# Reshaping a nanobody against a bacterial DUF433 protein

The surface this nanobody covered on its target, a bacterial DUF433 domain-containing protein, was mostly helical, with a patch of aromatic and leucine side chains bordered by acidic ones. All structures and outcomes here were computed rather than measured, so they may be mistaken.

Target sequence: MTPSLNGQALIIRNERGLTISGTRITLYDVMDYMSAQYPPKFIQELFELTEEQIKAALAYIETNRDTVEAEYQIVLKEAEELRRHYEEKNRDLIARLAAQPPKPGQEAVRAKLQAAKAKFESRS

Starting nanobody: QLQLVESGGGLVQAGGSMRLSCAASGTIRKMIVGWHRQAPGKQRELVAKILLDYPQYDDSVKGRFTISRDNTKNTVYLQMNSLKVEDTAVYYCAAGEGPRAPIEYWGQGTQVTVSS

Here is the predicted structure of the unmutated complex.
Amino acid sequence: MTPSLNGQALIIRNERGLTISGTRITLYDVMDYMSAQYPPKFIQELFELTEEQIKAALAYIETNRDTVEAEYQIVLKEAEELRRHYEEKNRDLIARLAAQPPKPGQEAVRAKLQAAKAKFESRS
Amino acid sequence: QLQLVESGGGLVQAGGSMRLSCAASGTIRKMIVGWHRQAPGKQRELVAKILLDYPQYDDSVKGRFTISRDNTKNTVYLQMNSLKVEDTAVYYCAAGEGPRAPIEYWGQGTQVTVSS
Repeated sequence: MTPSLNGQALIIRNERGLTISGTRITLYDVMDYMSAQYPPKFIQELFELTEEQIKAALAYIETNRDTVEAEYQIVLKEAEELRRHYEEKNRDLIARLAAQPPKPGQEAVRAKLQAAKAKFESRS
Repeated sequence: QLQLVESGGGLVQAGGSMRLSCAASGTIRKMIVGWHRQAPGKQRELVAKILLDYPQYDDSVKGRFTISRDNTKNTVYLQMNSLKVEDTAVYYCAAGEGPRAPIEYWGQGTQVTVSS
């Protein structure tokens, strides 16, 4: 936590975890994009952060690396569990869609290709 | 609810070029939009993604493929050059809110077949 004047404690802890004060953006959100190799300037633009806010977030992460990384791994694990839940829920839907007949457009395109091939072969 | 529709696939000879389009029914400005592909018998894999104007590519396509976007048309493109037989797959457009979030939106896919 950076000491500040006039409410410039830019990184706070709330029910969402380590959060950029005055926003819903967590340090874990910032780390998502750092890990995906997006530069800080793009992260700043994406979240509409001030230069002071993104600098404070990056400084906090580096100064408190072990703690923030441990919390981030928990967040990643929870997100992975959520993704697996959605994949499970969608498994029957995917199977049902795969069993449906091809759309008319897909059959028409295939038929056109086959017809054109046959036409060229008969002429040669 | 956002819908994604791919187009531009088809048959092409090795060494050729092809451009895929992904038209979105709404704004995708702050979304991660990616192209994934699935060859027969293989798992679906990320090929390229773009957030704002920042693209990222799988190593197997770097220098050959270019992802771009036109926010006025809510459309993302994949320009594929120097195509190889190994690029043969169904190509899917996908969109999500961030790296941790599930990919919420998928297109139906477009077949790309590269013949030798």

Numbering runs sequentially along each chain, without an antibody scheme. Each design was built on the best so far, the incumbent, and compared with it.

## CDR2 and the aromatic patch

With L52R, the binder was predicted to bind about equally well. Its Leu52 had rested against the target's Phe42, Glu45 and Leu46. Arginine kept Phe42 and Leu46, plausibly through its hydrocarbon stem, but formed no salt bridge with Glu45. The pose shifted, and binder Lys30 lost its bridge to target Glu48. Leucine stayed.

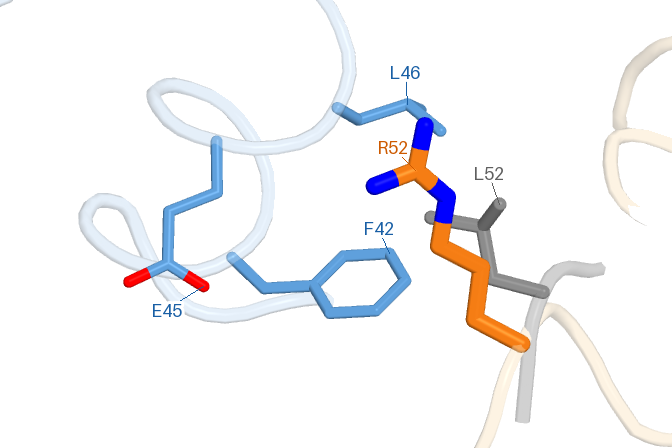
L52R beside target Phe42, Glu45 and Leu46, with the old side chain gray, the new one orange and target residues blue. Dashes in these pictures mark polar contacts in a single prediction; the discussion ignores those that don't recur across predictions.

The L51D+L52R+E97P swaps decreased predicted affinity. Binder Leu51 had touched target Tyr33, Tyr38 and Leu46, while the backbone of binder Glu97 hydrogen-bonded to Tyr33. No reliable pose emerged, so the cost of putting a charge in this greasy patch remained an inference.

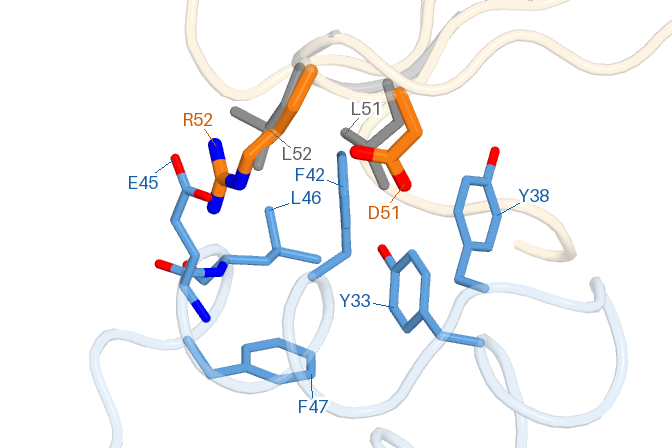
L51D and L52R laid onto the earlier pose, near target Tyr33, Tyr38, Phe42 and Leu46.

Against the incumbent, K30S+L52F was modelled as the weaker binder. It could not be placed with confidence. Serine lacks the reach and charge that had paired binder Lys30 with target Glu48, though the bulkier phenylalanine may also have mattered.

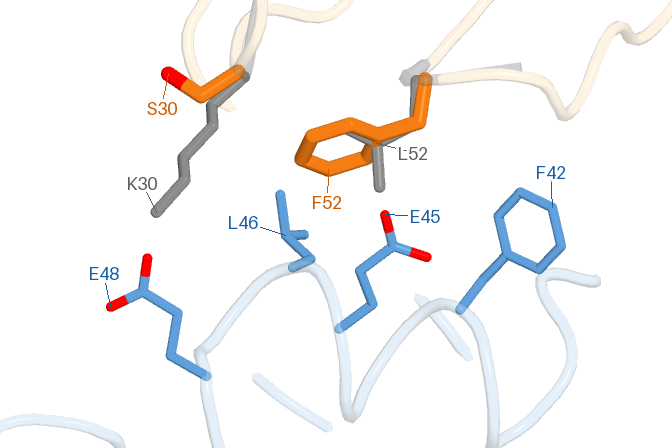
K30S and L52F laid onto the earlier pose, near target Phe42, Glu45, Leu46 and Glu48.

For L51I+P99I, the computed verdict was stabilizing for binding, and this design became the incumbent. Binder Ile51 kept target Tyr33 and Tyr38 and traded Leu46 for Phe42. In CDR3, Ile99 met target Asp32 and Tyr33 just as proline had. Isoleucine's branching may have suited the aromatic patch, but neither swap was tested alone.

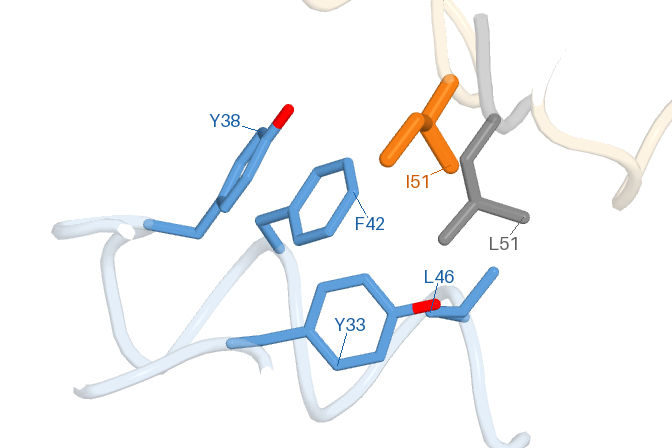
L51I among target Tyr33, Tyr38, Phe42 and Leu46.

Predicted binding after Q56R was better than the incumbent's, and the swap was kept. In the incumbent, binder Gln56 had only leaned on target Tyr38. Arginine preserved that contact and hydrogen-bonded to the backbone of target Ala36. Its long side chain, tipped with hydrogen-bond donors, probably helped it do both at once.

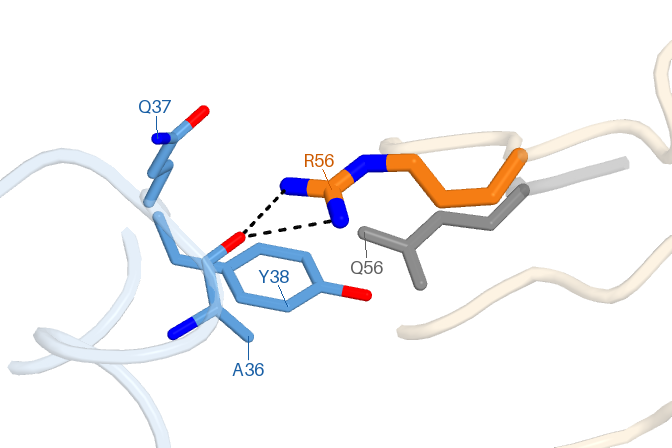
Q56R beside target Ala36, Gln37 and Tyr38.

With R29H+L52N, the binder was expected to bind worse. Binder position 29 made no lasting contact with either side chain. In a shifted pose, Asn52 only grazed target Phe42 and Leu46 and lost Glu45, suggesting that a small polar amide replaced leucine's packing poorly.

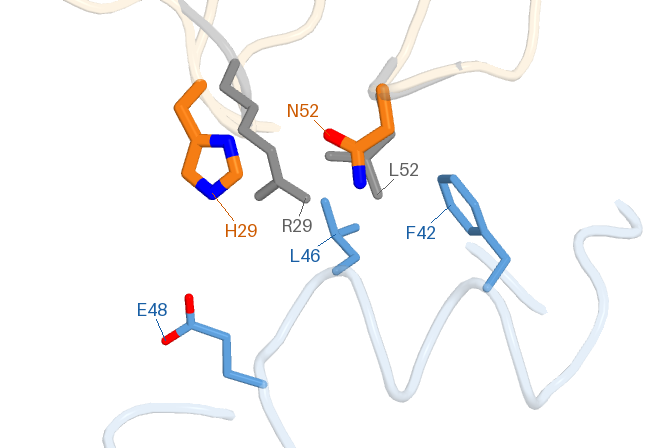
R29H and L52N near target Phe42, Leu46 and Glu48, with the old binder laid onto the new pose.

## CDR3 and the target's Asp32 and Tyr33

The G98S+E104D swaps left predicted affinity essentially unchanged and were not kept. Although the pose moved, binder residue 98 still only brushed target Tyr33, and neither acid at binder position 104 found a steady partner.

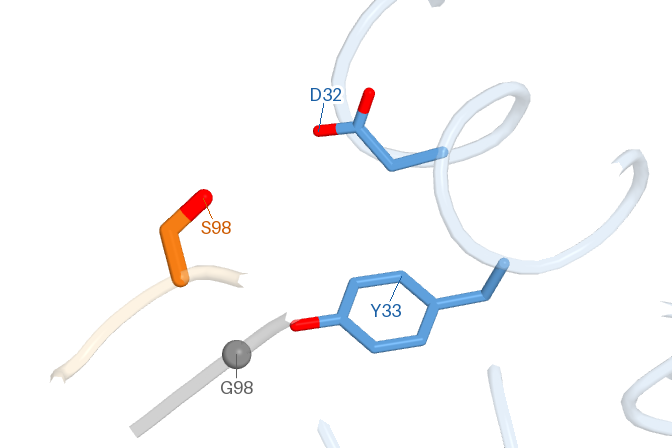
G98S beside target Asp32 and Tyr33.

I99P+A101S and the incumbent were modelled as binding about the same, so the incumbent stood. Binder Pro99 covered target Asp32 and Tyr33 as isoleucine had, and Ser101 skimmed target Arg83. The pose shifted, and binder Ile51 lost target Tyr38. Position 99 appeared to accept either nonpolar residue.

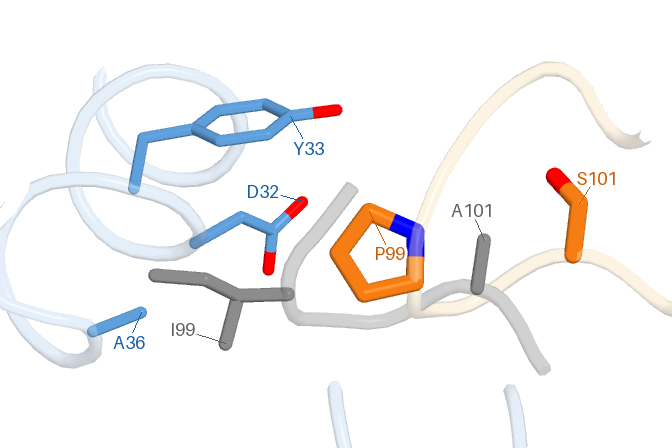
I99P and A101S with target Asp32, Tyr33 and Ala36.

For I51F+Y54D+R100N, the computed verdict was strongly destabilizing for binding. Binder Ile51 had contacted target Tyr38 and Phe42, and binder Tyr54 had lain against both and Pro39. Binder Arg100 had formed salt bridges with target Asp29 and Asp32. Losing a ring and those charge pairs was a plausible cause, but there was no trustworthy pose to check.

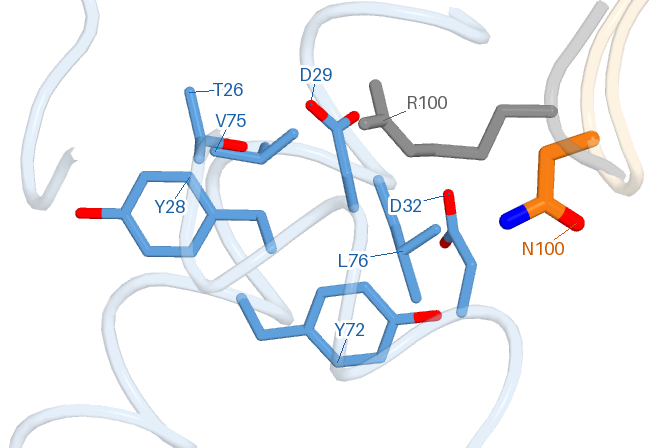
R100N laid onto the earlier pose, near target Asp29, Asp32, Val75 and Leu76.

Predicted binding after L52F+Y54D+I99W was far worse than the incumbent's. In a shifted pose, binder Phe52 kept leucine's partners, and Trp99 added target Ala36 and Tyr38. Binder Asp54 hydrogen-bonded to target Tyr38 but lost Pro39. These contacts did not explain so large a drop, though crowding or a carboxylate among rings might have contributed.

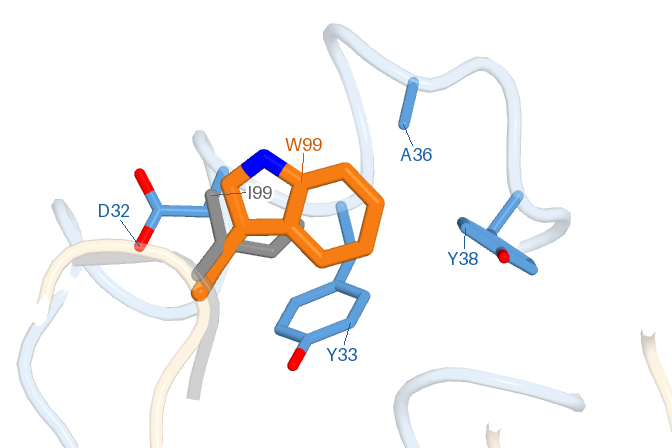
I99W near target Asp32, Tyr33, Ala36 and Tyr38, with the old binder laid onto the new pose.

## Around the target's Tyr38 loop

With L52G+Y54Q, the binder was predicted to bind worse. Lacking a side chain, binder Gly52 scarcely reached target Phe42 and Leu46, while Gln54 lost target Pro39. As the pose moved, binder Arg56 switched its hydrogen bond from target Ala36 to Tyr38. New contacts with target Tyr86 and Asn90 apparently did not repay the lost packing.

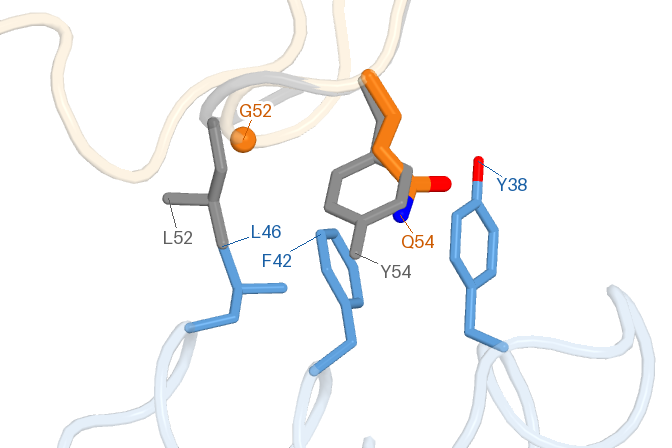
L52G and Y54Q near target Tyr38, Phe42 and Leu46, with the old binder laid onto the new pose.

The I51D+R56Q swaps sharply decreased predicted affinity. In an altered pose, binder Asp51 hydrogen-bonded to target Tyr33 but gave up Tyr38 and Phe42, and Gln56 lost the bond to target Ala36. One hydrogen bond probably could not offset stripping water from a carboxylate, on top of undoing an earlier gain.

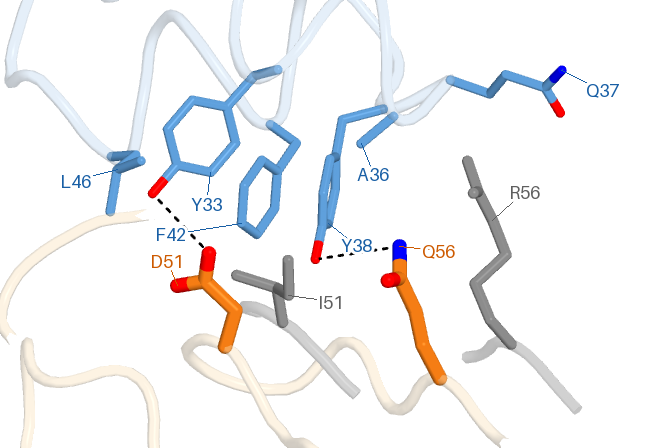
I51D and R56Q near target Tyr33, Ala36, Tyr38 and Phe42.

## The flanks of CDR3

Against the incumbent, E97K+G98S+I99P was modelled as the tighter binder, and all three swaps were carried forward. The pose shifted, yet binder Lys97 and Ser98 only brushed target Tyr33, and Pro99 kept isoleucine's partners. Contacts offered little explanation. Reversing a charge near the target's aspartates may have helped, but E97K was never isolated.

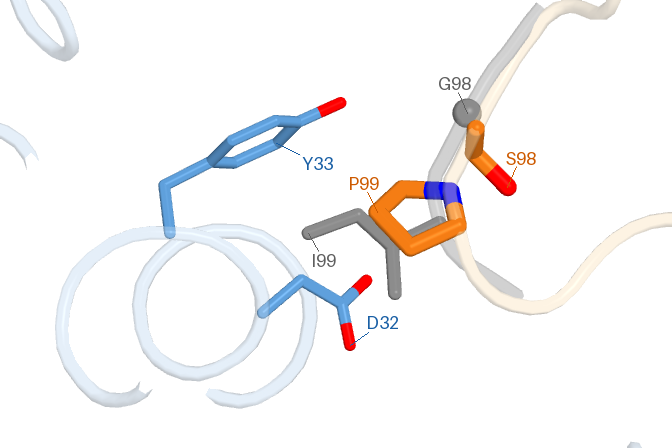
G98S and I99P near target Asp32 and Tyr33, with the old binder laid onto the new pose.

For G96I+E104D, the computed verdict was stabilizing for binding, and both swaps were kept. Binder Glu104 had grazed target Tyr86, whereas Asp104 formed a salt bridge with target Arg123. Binder Ile103 now met Tyr86, and Lys30 hydrogen-bonded to the backbone of target Leu46. Binder Ile96 made no steady contact but may have shaped the loop. E104D had formed no bridge in an earlier design, so its surroundings seemed to matter.

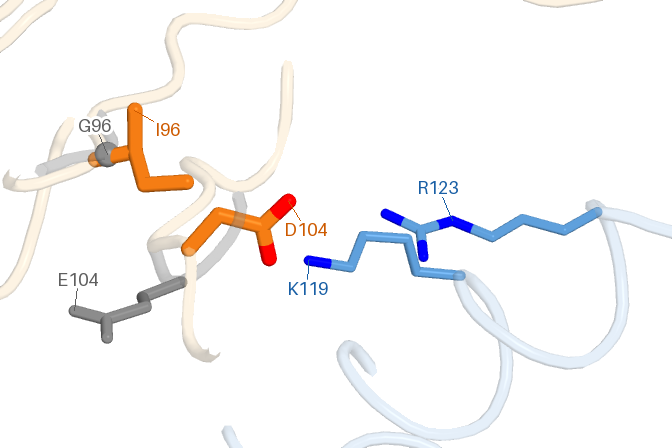
G96I and E104D with target Lys119 and Arg123, the old binder laid onto the new pose.

## The arginines of CDR2 and CDR3

Predicted binding after R56M was worse than the incumbent's. Binder Met56 lost the bond to target Ala36 and hardly touched Tyr38. Methionine is long but its side chain donates no hydrogen bond, suggesting that length alone was insufficient.

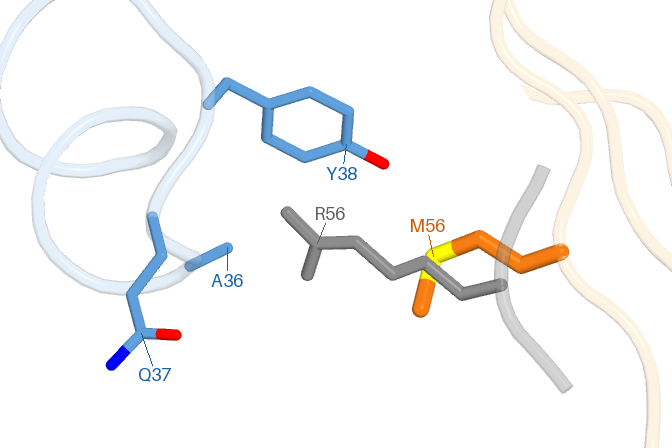
R56M beside target Ala36, Gln37 and Tyr38.

With R100L, the binder was expected to bind far worse. Leu100 still touched target Asp32 but lost both salt bridges and the packing against target Val75, Leu76 and Ala79. Binder Pro102 and Ile103 also left target Tyr86. The site appeared to need arginine's combination of charge and reach.

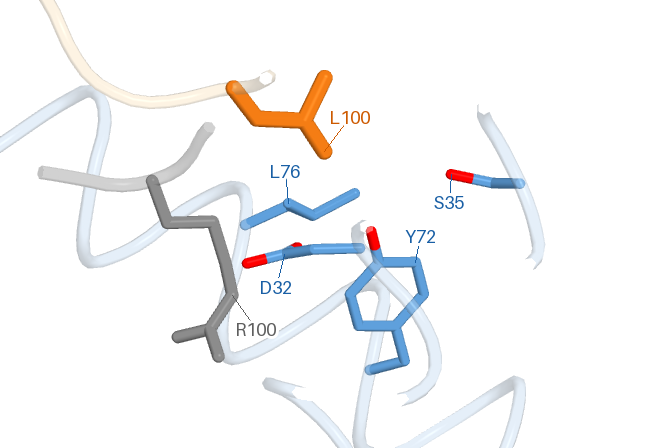
R100L near target Asp32, Ser35, Tyr72 and Leu76, with the old binder laid onto the new pose.

## The whole interface

The best design carried L51I+Q56R+G96I+E97K+G98S+E104D. It was predicted to bind far better than the start, with a confidently modelled interface.

Final nanobody: QLQLVESGGGLVQAGGSMRLSCAASGTIRKMIVGWHRQAPGKQRELVAKIILDYPRYDDSVKGRFTISRDNTKNTVYLQMNSLKVEDTAVYYCAAIKSPRAPIDYWGQGTQVTVSS

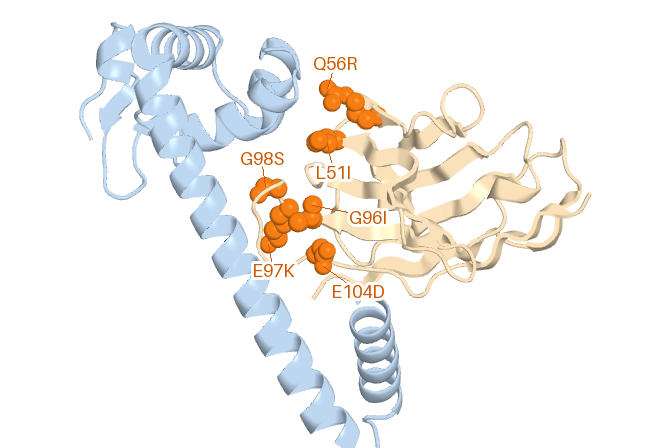
The final complex, with the target pale blue, the binder pale orange and side chains that differ from the start as orange spheres.

The predictions favored a binder with two arginines: Arg100 pairing with target Asp29 and Asp32, and Arg56 reaching the backbone of target Ala36. Single swaps supported both. Over the target's aromatic patch, they favored the nonpolar surfaces of binder Ile51, Leu52 and Tyr54, with proline or isoleucine at 99, although that evidence came mostly from combined swaps and arginine was tolerated at 52. At the edges, the favored design paired binder Lys30 with target Glu48 and binder Asp104 with target Arg123.

The choices to avoid, judging by the designs predicted to be weaker, were aspartate at binder position 51 or 54, small side chains at 52, larger rings at 51, 52 or 99, and the loss of either arginine.